# A minibinder on the strand edge of a CarD family regulator

The starting design was a 74-residue minibinder that laid its first strand alongside a strand of the target, a CarD family transcriptional regulator from Chloroflexota. Its second helix rested against a neighboring target loop. All the structures here were predicted, and the binding outcomes were judged from those models rather than measured.

Target sequence: MFEIGDKVVHPSHGAGIIVNIEGKEFLEEHGRYYVIDLLTCEGVVMVPVASAHRIGLRPVSGAEEISQAMGILTSSPDKLPSDHRERRAQIEEKLRTGDIVEVTKVVRNLAWRDRCRKLTMADRRLYERAQTFLAAELALAKGMELQEALQWLRTVLNEGEHPPPD

Starting binder sequence: GEKISDYNYYFVMEKPEGADIEKNIAEAKAKVEATKGAVREIWELFLKFVEKARDAGFDPYKQTLEIEPADKNQ

Co-folded model of the target and the binder:
Amino acid sequence: MFEIGDKVVHPSHGAGIIVNIEGKEFLEEHGRYYVIDLLTCEGVVMVPVASAHRIGLRPVSGAEEISQAMGILTSSPDKLPSDHRERRAQIEEKLRTGDIVEVTKVVRNLAWRDRCRKLTMADRRLYERAQTFLAAELALAKGMELQEALQWLRTVLNEGEHPPPD
Amino acid sequence: GEKISDYNYYFVMEKPEGADIEKNIAEAKAKVEATKGAVREIWELFLKFVEKARDAGFDPYKQTLEIEPADKNQ
Repeated sequence: MFEIGDKVVHPSHGAGIIVNIEGKEFLEEHGRYYVIDLLTCEGVVMVPVASAHRIGLRPVSGAEEISQAMGILTSSPDKLPSDHRERRAQIEEKLRTGDIVEVTKVVRNLAWRDRCRKLTMADRRLYERAQTFLAAELALAKGMELQEALQWLRTVLNEGEHPPPD
Repeated sequence: GEKISDYNYYFVMEKPEGADIEKNIAEAKAKVEATKGAVREIWELFLKFVEKARDAGFDPYKQTLEIEPADKNQ
């Protein structure tokens, strides 16, 4: 069970802070809701307390998990499908998990592809979505602003590895 | 599914430029009329949420219901 002030990650909407737990006064008939102030945008997500775990709401990652993600970020990328529909489907599946390891792999793979060739507009949108998702979690985990986390992430990626073999 | 607990759902409230809460309410009402059972009950909850948001002064925010059947995965 989460408390007000807890740093959490919604699998689709990214990292945020629980700013309130709305009781039955708010909707009277159906229990309590977490109110999550998102770091990724000007917005909130309201999640029923009873189904939060099933929906995939989780705590922001700790130091060990972040260290693992940073190691992945600088490692050799996976080969991405040449077909744009297959590539989009694979990337969207990873992003849908909301798992820091999977999201970091998306960021790594698309960063490498961007160096080797110009990303399509669709790929760039997925890349920006993945970067923001990862950066928001890093920002809350490390106590920095989102823009600072994005800048740090881009610095790490620019100092990354050589292009993968074909 | 016949029960609310058979569904994963959550409400999203975002401040996009040009949001119109009366349009959001009208759309929610249309969804209530177009659905049945537990799905309709969840849309009715969403409608109450949007109306409460309006009454609390969140007029420029867009409200969205996200809903899908729960697979009872662990």

The binder's Phe11 and Met13 made backbone hydrogen bonds with the target's Met46 and Val44, and its Tyr9, Tyr10 and Val12 packed against the surrounding surface. From the helix, binder residues Leu45, Lys48, Phe49 and Lys52 reached the target loop running from Phe26 to His30. Each design was made from the best one so far, the baseline, and compared with it.

## The first strand and the loop leading into it

When introduced into the starting binder, S5E had no predicted effect on binding. The binder's Ser5 hydrogen-bonded to the target's Arg54 through its backbone, and glutamate did the same. A main-chain bond can survive a change of side chain, and the new negative charge apparently earned nothing extra from the arginine.

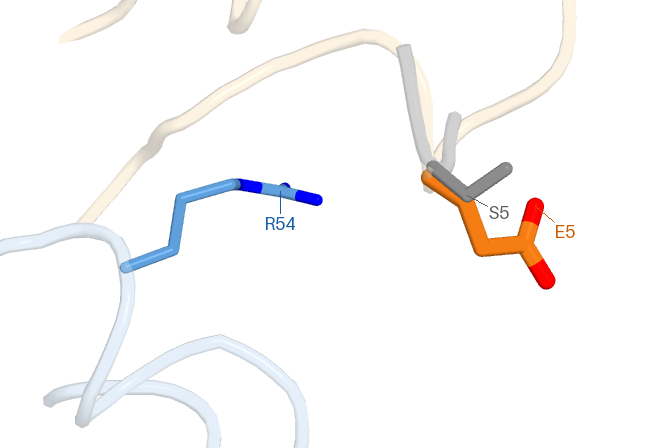
S5E beside the target's Arg54, with the old side chain in gray, the new one in orange and target residues in blue. Each close-up shows one of several predicted models, with close polar atoms joined by dashes; the text follows the consensus of the predictions, so the two can differ.

In the modelled complex, the Y10R variant bound far less favorably than the baseline. The binder's Tyr10 had packed against the target's His10, His13, Val45, Val47 and Ile55, whereas the arginine variant could not be placed with confidence. That patch of rings and aliphatic groups probably suited an aromatic side chain much better than a flexible, charged one.

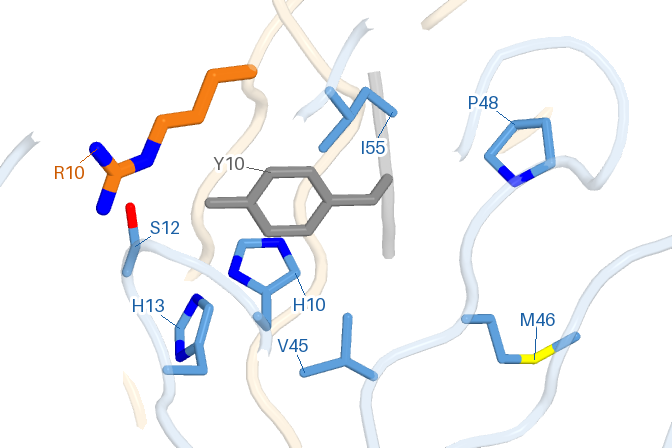
Y10R laid onto the baseline pose, near target residues including His10, His13, Val45 and Ile55.

The predicted outcome for Y9M/Y10F was a large loss. The binder's Tyr9 had hydrogen-bonded to the target's Tyr33 and packed against both it and Pro48. Methionine gave up that ring and hydroxyl, while phenylalanine removed only the hydroxyl from position 10. With no reliable pose and both tyrosines changed together, the loss could not be assigned to either.

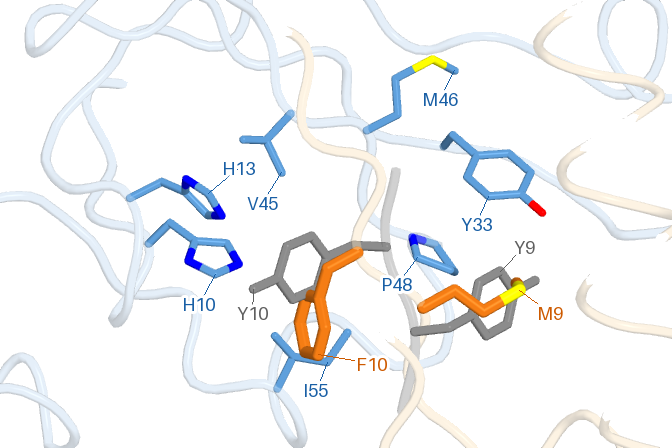
Y9M/Y10F overlaid on the baseline pose, with the target's His10, His13, Tyr33, Val45 and Pro48 among the residues shown.

## Where the strand and helix meet the target

Variant E14G/K48D had lower predicted affinity than the baseline. The binder's Lys48 had formed a salt bridge with the target's Glu29, but aspartate made no lasting contact, as one might expect of an acid facing an acidic loop. Position 14 only grazed the target before and after, though glycine may have loosened the strand. The binder's Phe11 also lost the target's Leu27, and its Val12 lost Val45, so either swap could have contributed.

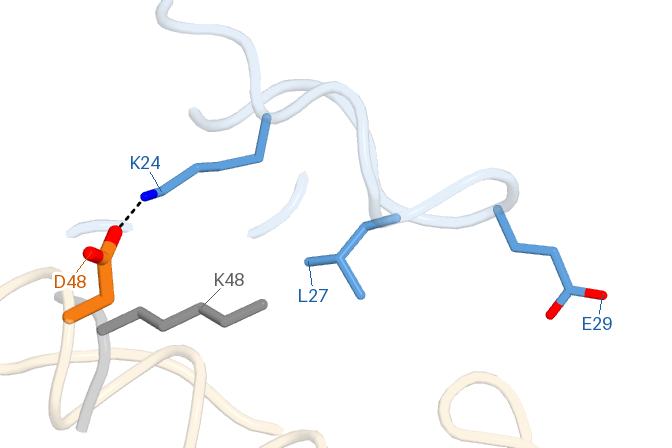
K48D with the target's Lys24, Leu27 and Glu29.

Applied to the baseline, F11R/Q74S strongly disfavored binding in the prediction. The binder's Phe11 had packed against the target's Leu27, Tyr33 and Met46 while pairing with the Met46 backbone, and the variant had no dependable pose. Since the binder's terminal Gln74 had made no steady contact, a charge on this hydrophobic surface was the likelier cause, although it was not tested alone.

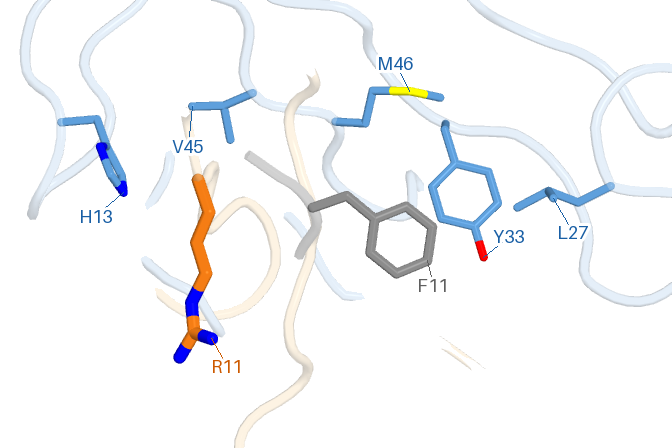
F11R placed on the baseline pose, near target residues including Leu27, Tyr33 and Met46.

Introducing L45N/F49L impaired predicted binding. The binder's Leu45 had rested on the target's His30, and the asparagine lay against Phe26 and Leu27 instead. Its Phe49 had packed on the target's Phe26 and Met46, while the smaller leucine only brushed Lys24, Glu25 and Phe26. The binder's Asn8 and Phe11 also lost their packing on the target's Arg54 and Leu27, respectively. Together, the swaps probably left too little hydrophobic surface on this face of the helix.

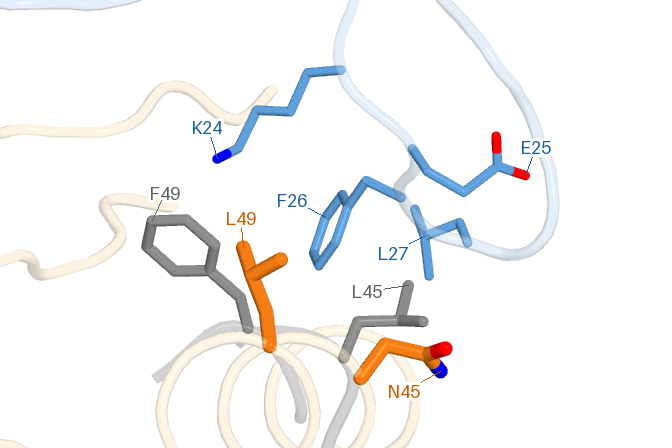
L45N/F49L, with the old binder laid onto the new pose, beside the target's Lys24, Glu25, Phe26 and Leu27.

In complex with the target, the F49Y variant was predicted to bind less favorably than the baseline. Tyrosine kept the packing on the target's Met46 but lost that on Phe26. The added hydroxyl may have been awkward to accommodate, through either its length or its polarity.

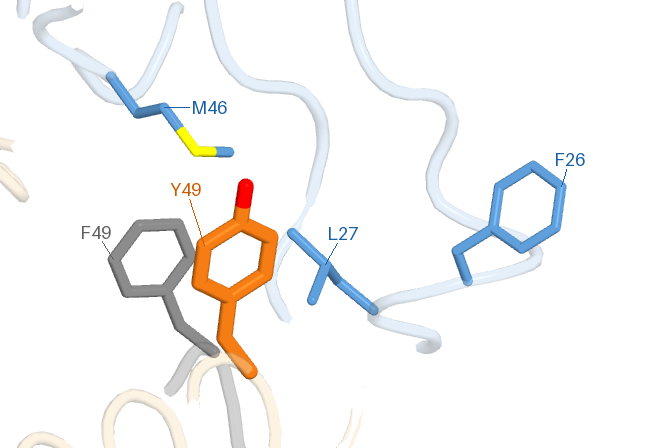
F49Y among the target's Phe26, Leu27 and Met46.

For V12D, the computed result was a large loss. The binder's Val12 had packed against the target's His13 and Val45, between the two binder residues that paired with the target strand. With aspartate, the model found no convincing placement. Valine favors strands, whereas aspartate is a poor strand former and costly to remove from water, so both shape and charge may have mattered.

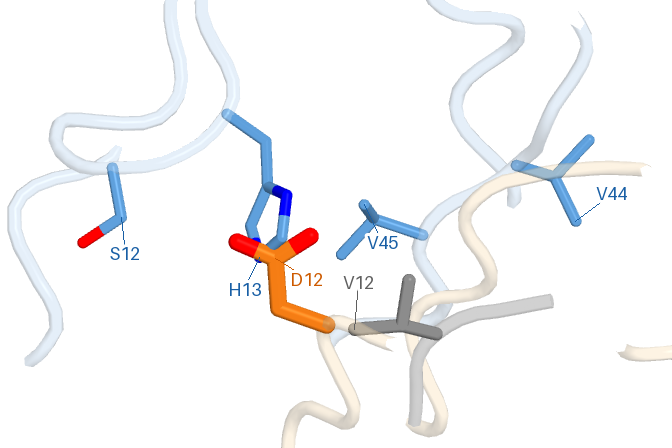
V12D superposed on the baseline pose, with the target's Ser12, His13, Val44 and Val45.

The predicted affinity of K52Y was similar to the baseline's. The binder's Lys52 had packed on the target's Phe26 and hydrogen-bonded to its backbone, while tyrosine only skimmed Glu22. The binder's Phe11 lost the target's Leu27, but its Lys48 picked up packing on Phe26, perhaps in compensation. The swap was not kept.

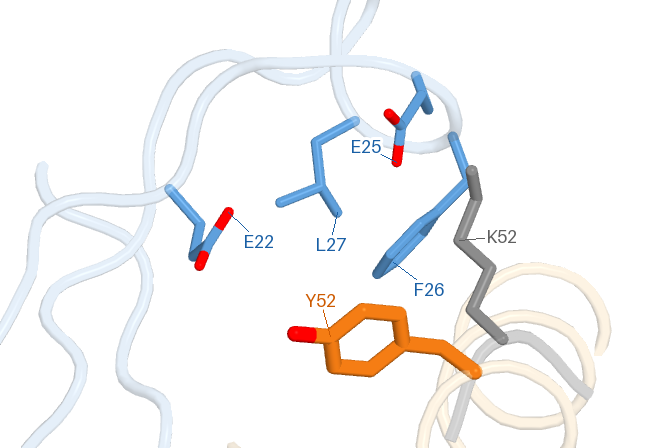
K52Y near the target's Glu22, Glu25, Phe26 and Leu27.

Applied to the baseline, F49W was predicted to disfavor binding. Like tyrosine, tryptophan stayed on the target's Met46 and lost Phe26. Both rings were larger than phenylalanine and carried a polar group, and neither seemed able to fit against the two target residues at once.

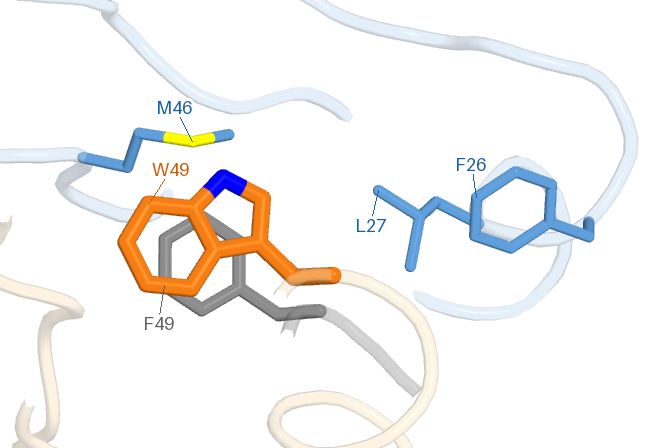
F49W with the target's Phe26, Leu27 and Met46.

When introduced together, Y10W/K15M severely impaired predicted binding, leaving the binder's position uncertain. The binder's Lys15 had bonded to the target's Glu42 backbone to backbone, which methionine could in principle also do. That cast more suspicion on tryptophan, perhaps too bulky for the histidine and valine patch that Tyr10 had occupied, but the pair did not separate the effects.

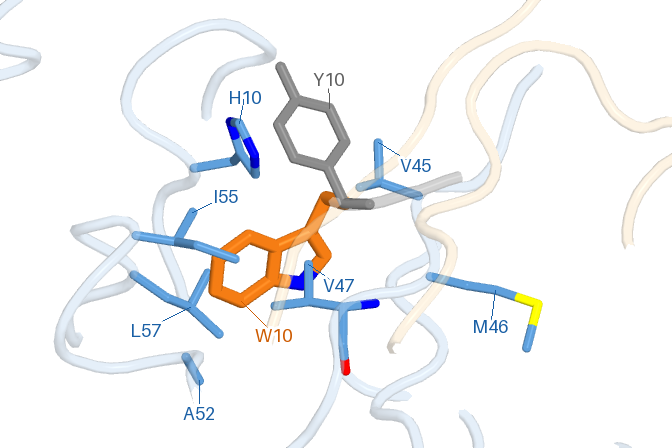
Y10W laid onto the baseline pose, near target residues including His10, Val45, Val47 and Ile55.

## The second helix and the binder's body

In the modelled complex, the E44Q/Q63H variant bound more favorably than the baseline. Neither binder position, in the second helix and second strand respectively, held a steady target contact before or after. The binder's Tyr10 even lost its packing on the target's Ile55, and its Lys15 lost the backbone bond to Glu42, so the contacts did not explain the gain. Removing a negative charge might have helped opposite an acidic target loop, but neither swap was isolated. Both were carried into the new baseline.

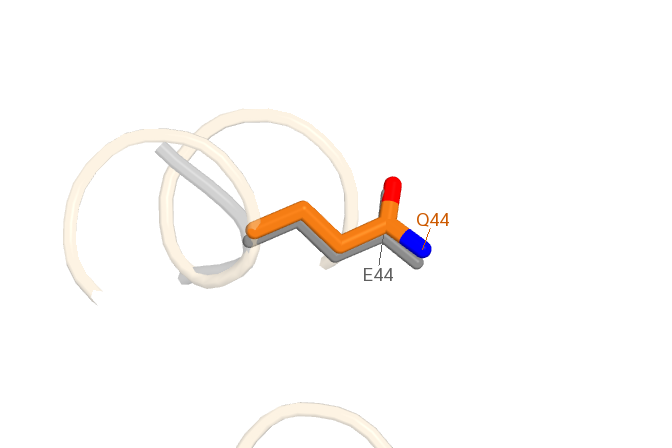
E44Q, with no target residue near enough to draw.

The predicted outcome for V39E/L45A, against this new baseline, was a large loss, and no trustworthy pose emerged. The binder's Val39 had made no steady contact, while its Leu45 had packed on the target's His30. Alanine removed most of that side chain, and glutamate may have disturbed the binder's own packing, but this design could not distinguish the two.

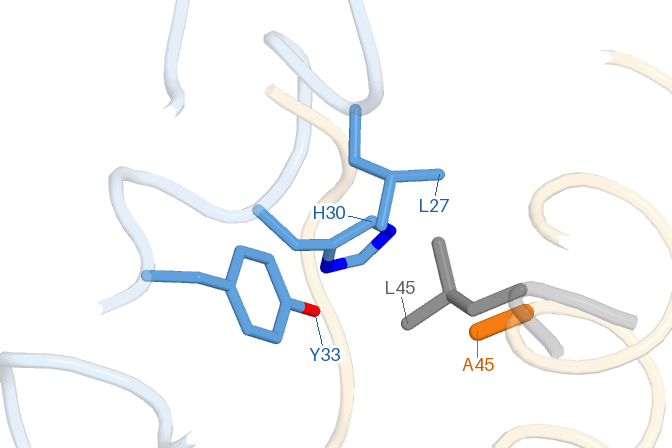
L45A overlaid on the baseline pose, with the target's Leu27, His30 and Tyr33.

Variant F58Y had higher predicted affinity than the baseline. This binder loop position had no stable target contact with either ring. Elsewhere, the binder's Glu66 gained a hydrogen bond to the target's His13, so the hydroxyl may have acted indirectly, by adjusting how the second strand sat. F58Y joined E44Q/Q63H in the baseline.

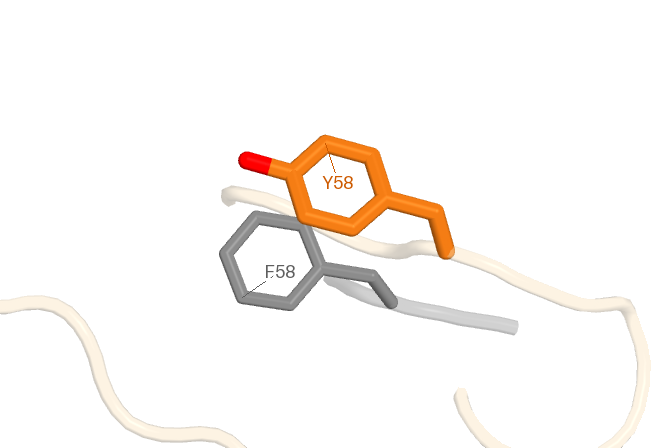
F58Y, with no target residue close enough to show.

Applied to that baseline, S5E/L45A disfavored binding in the models. Binder position 5 again kept its backbone bond to the target's Arg54. The binder's Leu45 by now packed on the target's Leu27, and alanine made only glancing contact with Phe26, Leu27 and Tyr33. Because S5E had been neutral earlier, the shortened helix side chain was the more plausible cause.

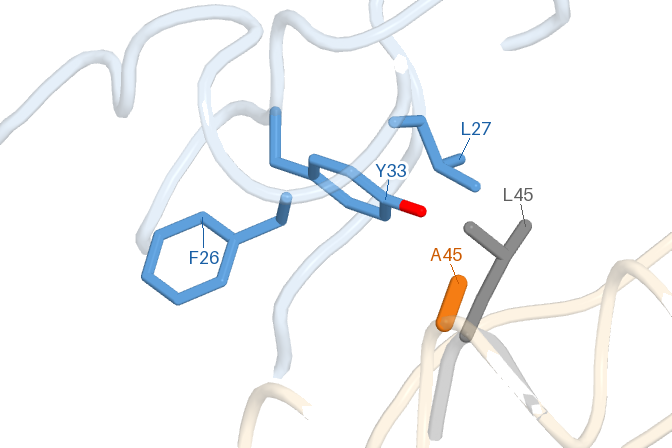
L45A beside the target's Phe26, Leu27 and Tyr33.

Introducing F49I/E66H had no appreciable effect on predicted binding. In this baseline, the binder's Phe49 packed on the target's Phe26, Tyr33 and Met46, while isoleucine packed on Phe26 and Leu27. His66 gave up the hydrogen bond to the target's His13, but the binder's Tyr10 formed one in its place. The swaps may have offset each other. Still, isoleucine held on to Phe26 where tyrosine and tryptophan had not, suggesting that this contact mattered more than having a ring. The baseline stayed as it was.

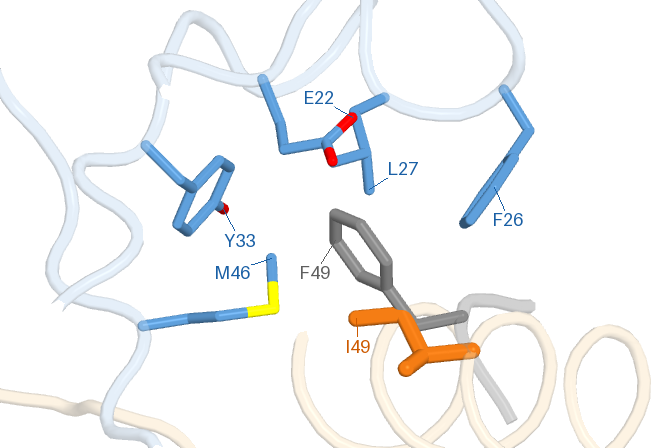
F49I among the target's Glu22, Phe26, Leu27, Tyr33 and Met46.

The L45A/K62Q variant was predicted to bind less favorably than the baseline. Binder position 62 made no lasting contact either way, alanine still packed on the target's Leu27, and the binder's Ile4 gained packing there too. The contacts thus offered no clear explanation. Alanine presumably buried less surface than leucine, in keeping with the earlier L45A losses, though it was always accompanied by another swap.

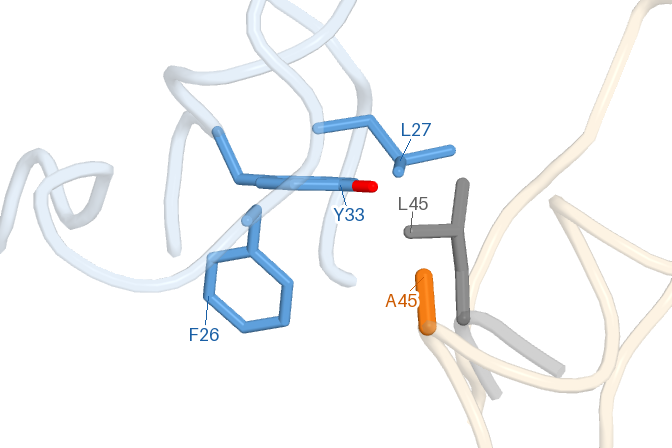
L45A with the target's Phe26, Leu27 and Tyr33.

For V39E alone, the computed outcome was a large loss. Neither valine nor glutamate engaged the target steadily, yet the binder's Met13 lost its packing on the target's Met46, and its Glu66 lost the bond to His13. The charge may have upset the packing that held the binder's helix and strands in position. This swap could therefore have accounted for much of the earlier V39E/L45A loss.

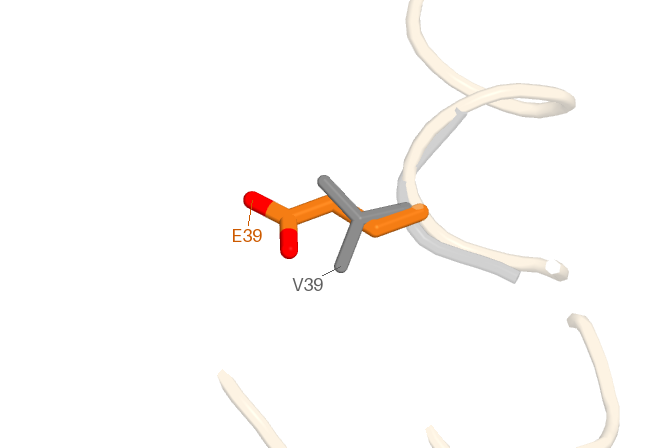
V39E, with no target residue within drawing range.

## The loop beside the target's Arg54

Variant S5E, made on the current baseline, had similar predicted affinity and was not kept. The backbone hydrogen bond to the target's Arg54 persisted, as it had in the starting binder. This strengthened the inference that L45A lay behind the S5E/L45A loss.

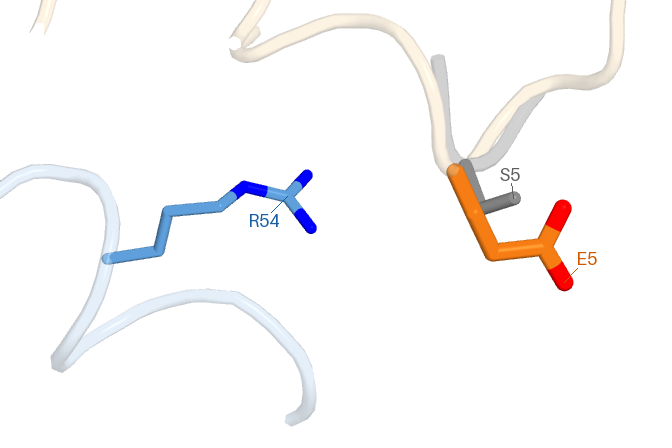
S5E next to the target's Arg54.

## The interface as a whole

The best design carried E44Q/F58Y/Q63H. It had a confidently modelled interface and was predicted to bind far better than the start, although none of its changed residues made a steady target contact.

Best binder sequence: GEKISDYNYYFVMEKPEGADIEKNIAEAKAKVEATKGAVREIWQLFLKFVEKARDAGYDPYKHTLEIEPADKNQ

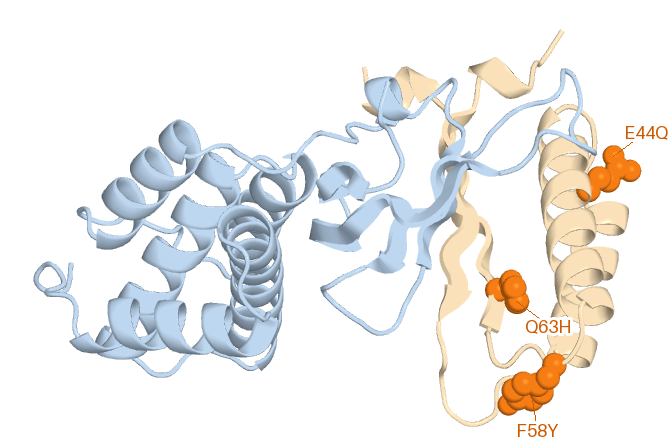
The whole final complex, with the target in pale blue, the binder in pale orange and side chains that differ from the start as orange spheres.

The predictions favored a binder strand paired with the target's Val44 and Met46 through the backbones of Met13 and Phe11. Along that strand, they favored keeping Tyr9 on the target's Tyr33 and Pro48, Tyr10 on its histidine and valine patch, Phe11 on Tyr33 and Met46, and a small, strand-forming Val12 on His13. Every design with a charge at binder positions 10 to 12 fared far worse, as did paired swaps that included phenylalanine or tryptophan at 10. The target's Arg54 was held by the binder's Asn8 and the backbone at positions 5 and 7, with no predicted benefit from an acid at 5.

On the helix, the models favored leucine at 45 against the target's Leu27 and a nonpolar side chain at 49 that reached Phe26, either phenylalanine or possibly isoleucine, but not tyrosine or tryptophan. Lysines at 48 and 52 suited the acidic loop, ending up on the target's Phe26 and Glu25, respectively, though 52 also tolerated tyrosine. Away from direct contact, the predictions favored Tyr58 and the Gln44/His63 pair. They argued against aspartate at 48, seen only in a pair, and most clearly against glutamate in place of the binder's Val39.